Side-chain swaps in a nanobody against a barstar domain protein

The starting design is a 121-residue nanobody that sits on a largely helical face of a barstar (barnase inhibitor) domain-containing protein. All structures and binding effects described here are computed, not measured.

Target: MKNKIHYILKQNIDEILSSEDFVILFDGKKIRNKNELFSFLEETMDLPDSDNWSSLIDWLTDLSWLKADKYAFVFDNYNSFLADDFVSKELFLEILKEDVLPWWENDAKKYVVGGVAKSFQVYIIKND

Starting nanobody: QWQLVESGGGLVQAGGSLRLSCTASGFLVSSLLMGWYRQTAGNEREWVAWIMRRGRLLYADSVKGRFTISRDNAKNTVYLQMNSLKPEDTAVYYCAALDLDSRSSNSATYWGQGTPVTVSS

The two are predicted to dock like this:
């Protein structure tokens, strides 16, 4: 299964997601900078004690405190997302694309004894 | 003890070029995100250029096509090549490093002391 970043229309999101998905909905209008992003993730994913980028990468490539096999990050109002903090916006998307998505697609299964692949998809809603 | 030391600033005519250097000690420039910021009097520091973890280069719109960021891992040094300079580029230029392990809410973890650049018309 290929994990990737998808660009979708808002009306199509309900057909794409299933009841088995652990869904995080990012409202770009409410997440303007790094601090707001980390607070949001702590609240919505119960992140253990994460307040820096390195810890965030570790937790998003762990997910063991969550009991889901399928994950979906859905971005609404993407143009507003981290609009006050462009470097953080680019870094977070790079982390998802280059660390998190490939890790769950292939690397956990290859490099961790007993590791399994997970579905982890990113959906960016167009027209925000 | 870590340190970032900038050099290469000075006075230059509009249309001219300068190359800024930033040498790190106490850590490897290859292990952190490295970038340049600038600050004019009475304003907040603004980002100029950034080297991302996997080597992707980012530039502010105001400098795209004129400035080039690079690094030399053997010399543990990051450069900012500034061409076609304009009076608007007059600022104090700061080398910056971002440690992904840092708890800081700031845009960068480590800062240099700054090197002044003046572009005369």
């Amino acid at each position: 299964m290929k994990n990737k970043i998808h660009y979708i229309l808002k009306q199509n999101i309900d057909e794409i997601l299933s009841s088995e998905d652990f869904v995080i909905l990012f409202d770009g209008k409410k997440i303007r900078n790094k601090n707001e992003l980390f607070s949001f993730l702590e609240e919505t994913m119960d992140l253990p004690d994460s307040d820096n980028w390195s810890s965030l990468i570790d937790w998003l490539t762990d997910l063991s405190w969550l009991k889901a096999d399928k994950y979906a990050f859905v971005f609404d109002n993407y143009n507003s997302f981290l609009a006050d903090d462009f470097v953080s916006k680019e870094l977070f998307l790079e982390i998802l694309k280059e660390d998190v998505l490939p890790w769950w697609e292939n690397d956990a299964k290859k490099y961790v004894v007993g590791g399994v692949a997970k579905s982890f998809q990113v959906y960016i809603i167009k027209n925000d | 003890q870590w340190q970032l030391v900038e050099s290469g600033g000075g006075l230059v005519q509009a249309g001219g070029s300068l190359r800024l250097s930033c040498t790190a000690s106490g850590f490897l420039v290859s292990s952190l995100l490295m970038g340049w910021y600038r600050q004019t009097a009475g304003n907040e520091r603004e980002w100029v250029a950034w080297i991302m973890r996997r080597g992707r280069l980012l530039y502010a719109d105001s400098v795209k096509g004129r400035f080039t960021i690079s690094r030399d891992n053997a010399k543990n040094t990051v450069y900012l090549q500034m061409n076609s300079l304009k009076p608007e580029d007059t600022a104090v230029y700061y080398c910056a490093a971002l440690d992904l392990d840092s708890r800081s809410s700031n845009s960068a973890t480590y800062w240099g002391q700054g090197t002044p650049v003046t572009v005369s018309s």

Numbering runs sequentially along each chain, without an antibody scheme. Nanobody Leu33, Trp47, Trp50 and Met52 cover a hydrophobic patch formed by target Phe86, Val87 and Leu91. In CDR2, Arg53, Arg54 and Arg56 form salt bridges along an acidic strip of target Glu90, Glu94 and Asp99. CDR3 reaches target Lys34 and the stretch from Asp51 to Ser54. Every swap is made in the nanobody, on the best design so far, called the reference.

1. What happens with Asp101 to Ser and Arg103 to Thr in CDR3? The pair is predicted to be neutral, so the reference stays. Ser101 gives up the aspartate's hydrogen bonds with target Asn52 and Ser54, while Thr103 still touches target Asp51 but cannot keep the salt bridge. These polar bonds appear dispensable, perhaps because water competes for them.

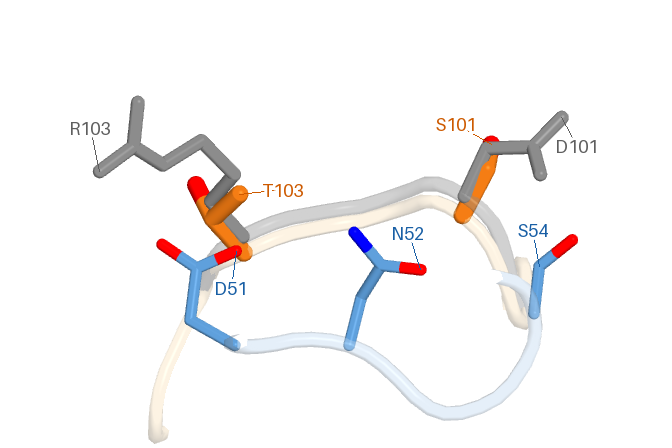
Asp101 to Ser and Arg103 to Thr, with old side chains gray, new ones orange, and target Asp51, Asn52 and Ser54 blue. Dashes in these pictures mark polar contacts in a single prediction; the text goes by what most predictions agree on, which may be fewer bonds.

2. How do Ser102 to His and Arg103 to Tyr fare in the same loop? The design ranks far worse and is dropped. Ser102 only grazes target Lys34, Asp51 and Asn52, and Arg103 pairs with Asp51; the variant cannot be placed reliably. Since design 1 tolerates losing that salt bridge, added bulk is a likelier cause than lost charge.

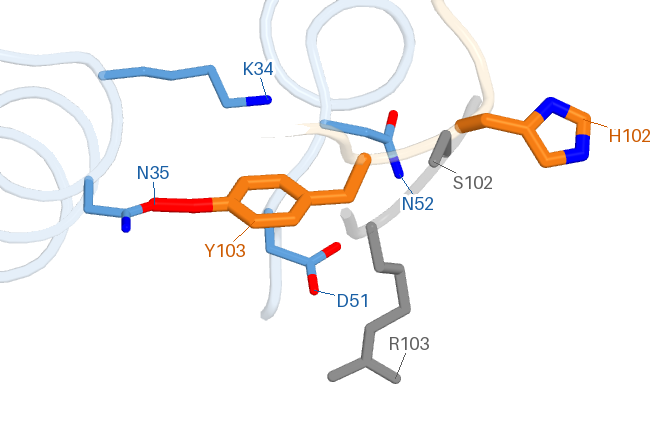
Ser102 to His and Arg103 to Tyr beside target Lys34, Asn35, Asp51 and Asn52.

3. What do Met52 to Phe and Arg54 to Phe do in CDR2? Predicted binding is stronger, and this becomes the reference. Phe52 keeps the methionine's contacts with target Glu90 and Leu91 and adds Glu94. Phe54 loses the salt bridge to target Asp99 and stays against Glu98, while both it and nanobody Arg53 gain packing and a backbone hydrogen bond with target Glu94. A closer fit along the helix may outweigh the lost charge pair.

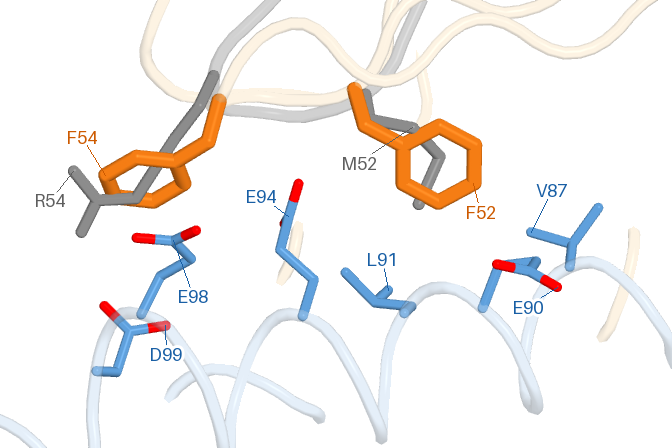
Met52 to Phe and Arg54 to Phe along target Glu90, Leu91, Glu94, Glu98 and Asp99.

4. Do Phe52 to Met and Arg56 to Lys in CDR2 change anything? The ranking is about the same, and neither is kept. Met52 touches the same target residues as the ring, and Lys56 preserves the salt bridge to target Glu90 with less packing. This hints that Phe54 matters more in design 3, though no variant isolates it.

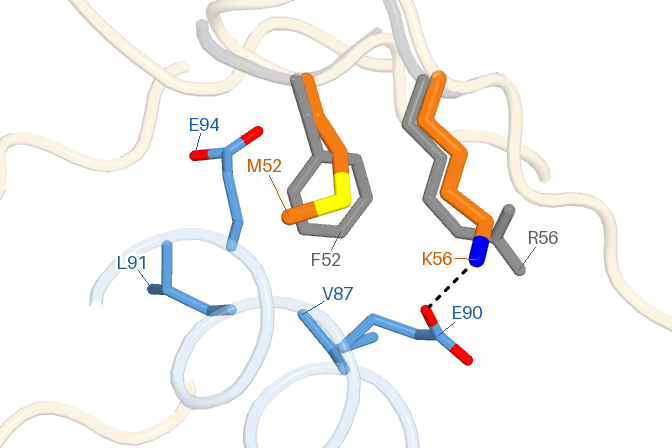
Phe52 to Met and Arg56 to Lys with target Val87, Glu90, Leu91 and Glu94.

5. What about Asp101 to His and Ser104 to Tyr in CDR3? Together they are predicted to be strongly deleterious. The reference has hydrogen bonds from Asp101 to target Ser54 and, involving backbone, from Ser104 to target Lys34. The variant finds no dependable pose, possibly because this part of the loop lacks room for the rings.

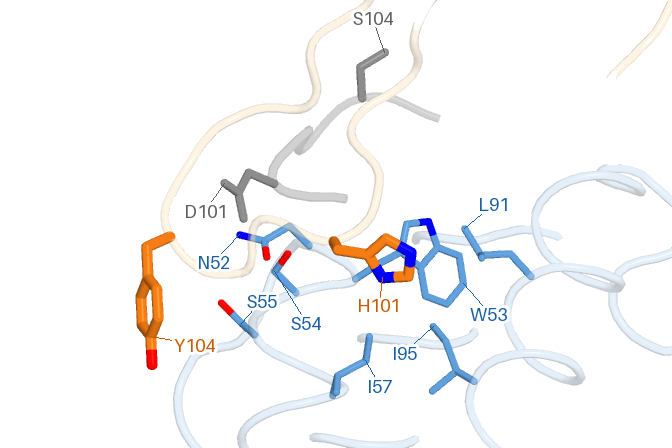
Asp101 to His and Ser104 to Tyr laid onto the reference pose, near target Asn52, Trp53 and Ser54.

6. Where do Leu33 to Pro in CDR1 and Ser107 to Thr in CDR3 lead? The design ranks higher and becomes the reference. Pro33 rests on target Leu91 as leucine does, and Thr107 meets target Val87, where serine has no lasting contact. Nanobody Phe52 trades target Glu94 for Val87, and nanobody Leu98 reaches target Leu91. Fuller coverage of the hydrophobic patch plausibly explains the pair's gain.

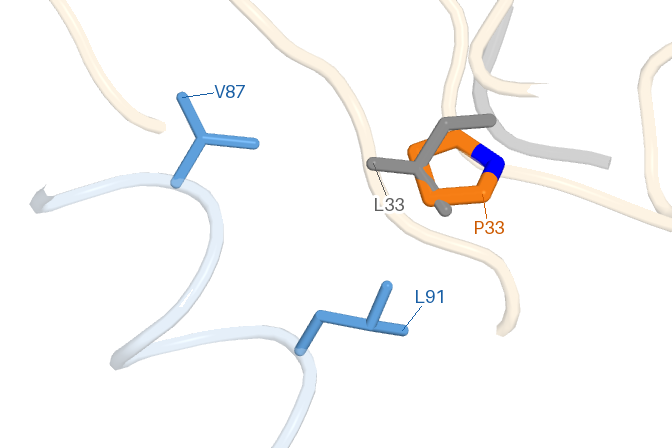
Leu33 to Pro beside target Val87 and Leu91.

7. How does CDR2 take Phe52 to His and Arg56 to Tyr? The design ranks far lower, with no trustworthy pose. In the reference, Phe52 lies against target Val87, Glu90 and Leu91, and Arg56 pairs with Glu90. A polar histidine may suit that patch poorly, and tyrosine cannot supply the positive charge.

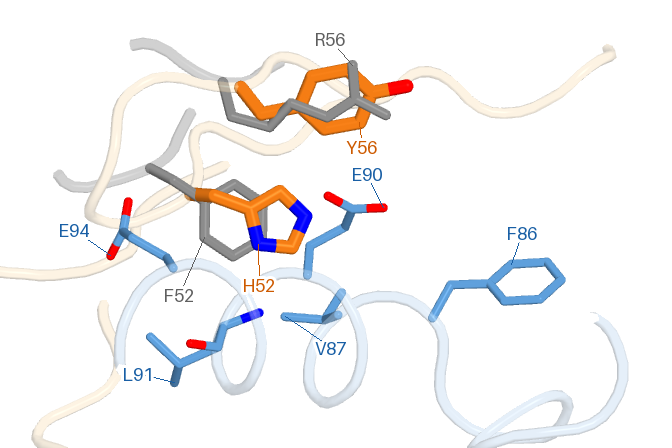
Phe52 to His and Arg56 to Tyr laid onto the reference pose, near target Val87, Glu90 and Leu91.

8. What follows from Arg53 to Tyr in CDR2 and Leu100 to Glu in CDR3? The pair is predicted to be highly deleterious, and the binding position becomes uncertain. Arg53 forms salt bridges with target Glu94 and Asp99. Leu100 pairs its backbone with target Trp53 and Ser54 and nestles against Trp53 and Leu91. Removing a positive charge near acids or putting an acid among hydrophobic groups could each be responsible.

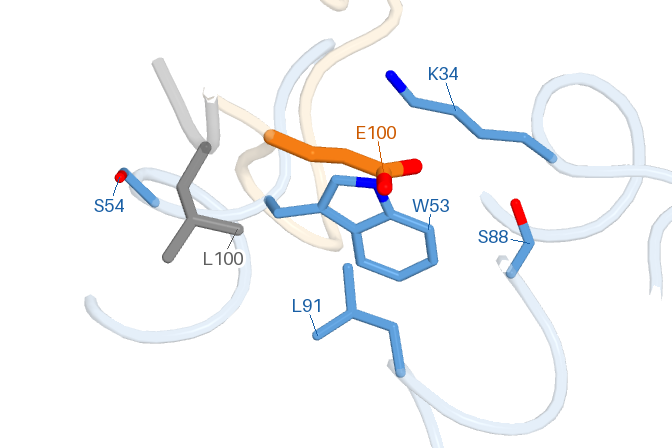
Leu100 to Glu laid onto the reference pose, among target Lys34, Trp53, Ser54 and Leu91.

9. How do Phe52 to Met and Phe54 to Tyr in CDR2 compare? Predicted binding is essentially unchanged, so the reference stands. Both new residues reproduce the old contacts, Met52 with target Val87, Glu90 and Leu91, and Tyr54 with target Glu94 and Glu98. Contacts gained elsewhere, including a hydrogen bond from Thr107 to target Asp85, bring no evident benefit.

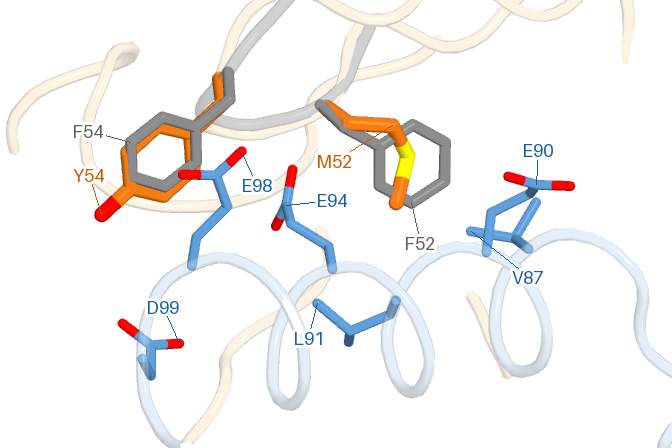
Phe52 to Met and Phe54 to Tyr with target Val87, Glu90, Leu91, Glu94 and Glu98.

10. What is the effect of Arg53 to Asn in CDR2 with Thr107 to Val in CDR3? The design ranks much worse and has no reliable placement. Valine could in principle keep the threonine's contact with target Val87, whereas short, neutral asparagine cannot form salt bridges with target Glu94 and Asp99. That makes position 53 the likelier cause.

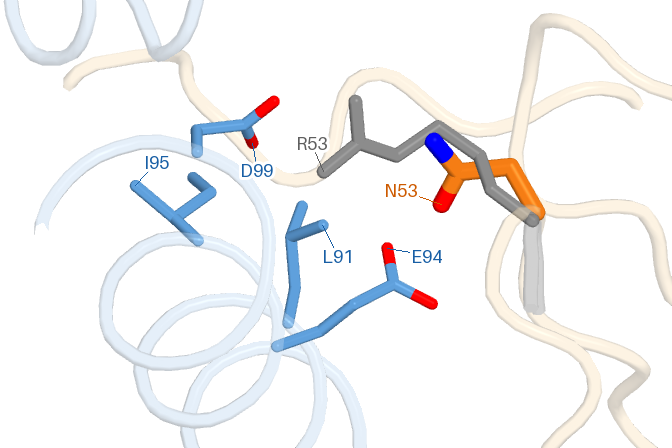
Arg53 to Asn laid onto the reference pose, facing target Leu91, Glu94, Ile95 and Asp99.

11. And Pro33 to Val in CDR1 with Arg53 to Val in CDR2? The modelled interaction gets far weaker, and the nanobody sits differently. Pro33's contact with target Leu91 and Arg53's bonds to target Glu94 and Asp99 vanish, and neither valine finds a steady partner. The arginine may help set the nanobody's orientation.

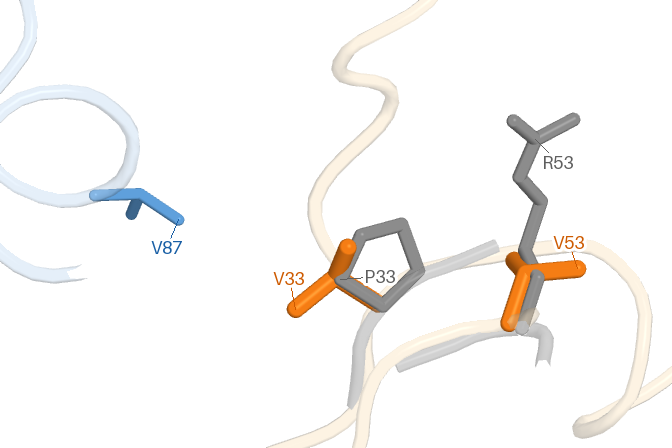
Pro33 to Val and Arg53 to Val, with the old binder laid onto the new pose near target Val87.

12. What comes of Phe52 to Val and Arg53 to His, neighbours in CDR2? This design ranks far lower, and its pose cannot be settled. Valine offers less surface than phenylalanine to target Val87 and Leu91. Histidine, shorter than arginine and mostly uncharged, probably cannot span target Glu94 and Asp99.

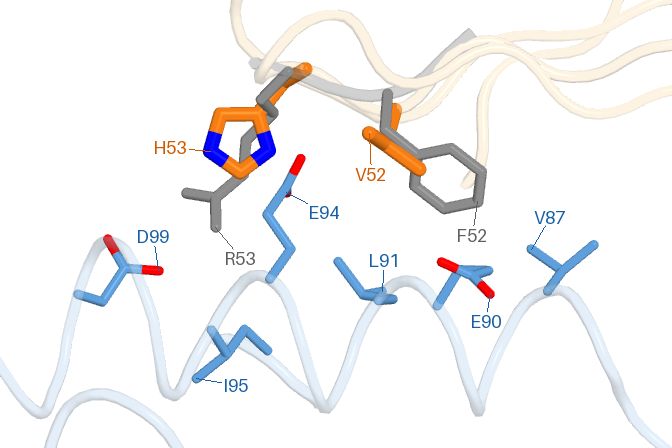
Phe52 to Val and Arg53 to His laid onto the reference pose, near target Val87, Leu91, Glu94 and Asp99.

13. How does the interface respond to Phe52 to Leu and Leu58 to Tyr in CDR2? Predicted binding is much weaker. Tyr58 keeps the leucine's contact with target Glu90, adds a hydrogen bond to it and reaches target Phe86. Leu52, however, touches only target Glu90 and Glu94, while Leu100 and Thr107 also let go of target Leu91 and Val87, respectively. Uncovering the patch seems to cost more than the new bond returns.

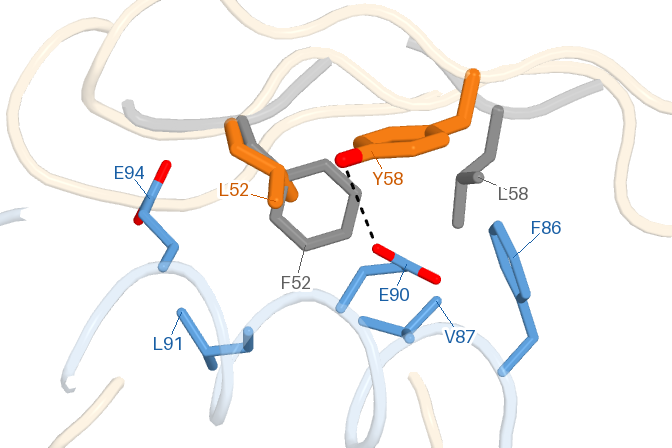
Phe52 to Leu and Leu58 to Tyr with target Phe86, Val87, Glu90, Leu91 and Glu94.

14. What do Asp101 to His and Ser102 to Thr bring to CDR3? They are predicted to be deleterious. His101 retains a hydrogen bond to target Ser54 and leans on it, and Thr102, like serine, only brushes the target. Leu100 loses target Leu91, which may explain the decline. Because His101 allows a pose here, Tyr104 probably contributes to the larger drop in design 5.

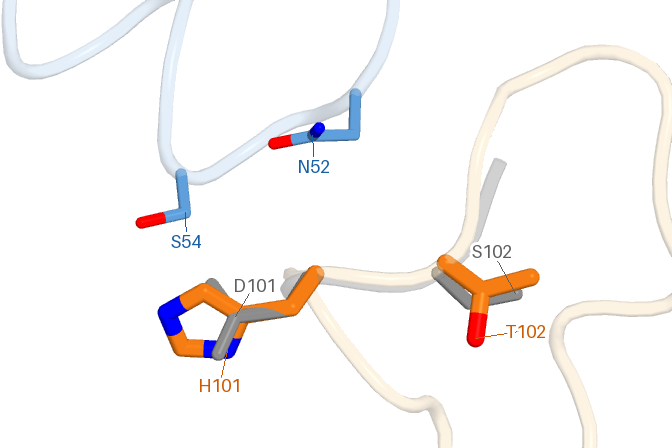
Asp101 to His and Ser102 to Thr beside target Asn52 and Ser54.

15. Where do Arg53 to Asp in CDR2 and Ser105 to Thr in CDR3 leave the design? It ranks far worse and adopts another pose. Asp53 holds no stable contact, as expected if target Glu94 and Asp99 repel it. Position 105 is marginal either way, skimming target Asn35 before and target Ala83, Asp84 and Phe86 after.

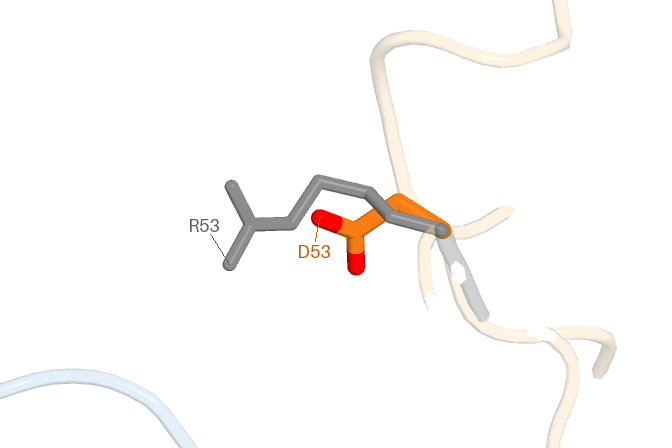
Arg53 to Asp, with the old binder laid onto the new pose and no target residue close enough to draw.

16. What results from Arg56 to Gln in CDR2 and Leu98 to Trp in CDR3? The modelled interaction gets weaker, so design 6 remains the reference. Gln56 loses the salt bridge to target Glu90. Trp98 extends beyond target Leu91 to Trp53, Val87 and Ser88, but nanobody Pro33 and Leu100 both lose their hold on Leu91. The missing charge, displacement by the large ring, or both may be to blame.

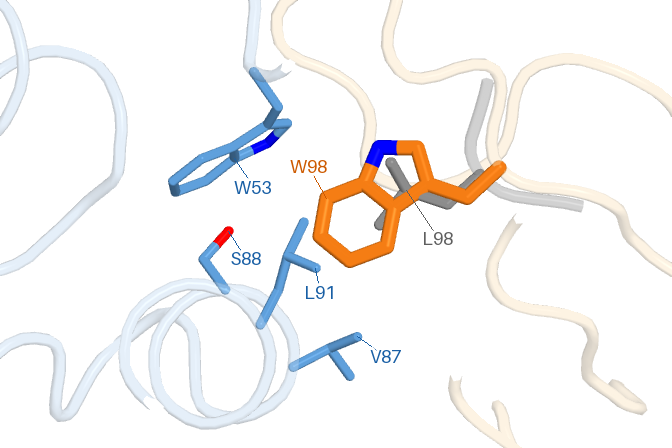
Leu98 to Trp among target Trp53, Val87, Ser88 and Leu91.

17. How do Leu32 to Val in CDR1 and Leu98 to Val in CDR3 fare? The pair is predicted to be beneficial and is kept. Position 32 has no steady target contact in either form, and Val98 only grazes target Leu91, which leucine presses against. Elsewhere, Trp50 gains target Phe86 and Thr107 hydrogen-bonds to target Asp85. The swapped residues' own contacts do not explain the gain; smaller side chains may let their neighbours settle.

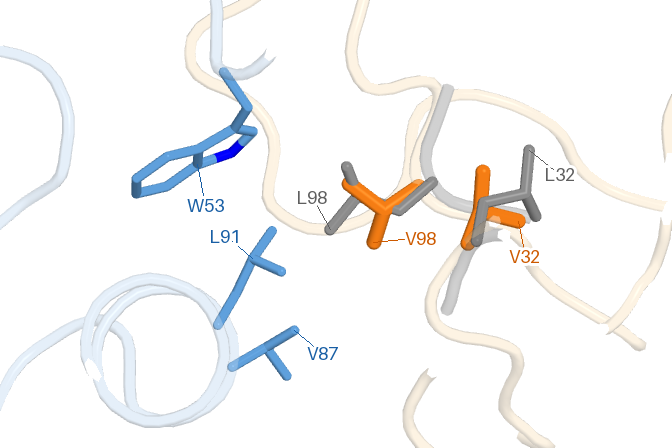
Leu32 to Val and Leu98 to Val with target Trp53, Val87 and Leu91.

Design 17 is the best overall, ranking far better than the start, with a confidently predicted interface. It carries Leu32 to Val, Leu33 to Pro, Met52 to Phe, Arg54 to Phe, Leu98 to Val and Ser107 to Thr.

Final nanobody: QWQLVESGGGLVQAGGSLRLSCTASGFLVSSVPMGWYRQTAGNEREWVAWIFRFGRLLYADSVKGRFTISRDNAKNTVYLQMNSLKPEDTAVYYCAAVDLDSRSSNTATYWGQGTPVTVSS

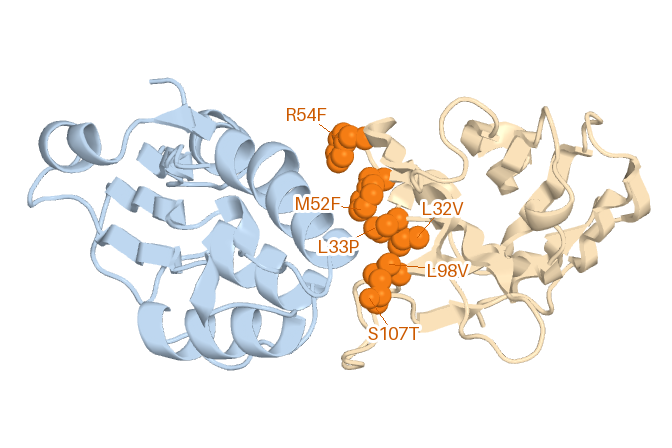
The final complex, with the target pale blue, the nanobody pale orange and side chains that differ from the start as orange spheres.

The predictions favor a binder that covers target Phe86, Val87 and Leu91 and offers positive charges to the acids alongside. For the patch, they favor nanobody Pro33, Trp47, Trp50, Leu58 and Thr107, with Phe or Met at 52. Leu100 links target Leu91 to Trp53 and adds backbone hydrogen bonds. For the acids, they favor Arg53 against target Glu94 and Asp99, Arg or Lys at 56 against target Glu90, and Phe or Tyr at 54 along target Glu94 and Glu98. Valines at nanobody positions 32 and 98 are favored as a pair, while the charges at 101 and 103 appear optional.

Above all, the predictions argue against replacing Arg53: every design without it ranks far worse, although each carries a second swap. With the same caveat, they disfavor His, Val or Leu at 52, an uncharged residue at 56, Trp at 98, an acid at 100, and rings from 101 to 104. Extra contacts do not lift the ranking in designs where the binder loses part of its hold on target Leu91.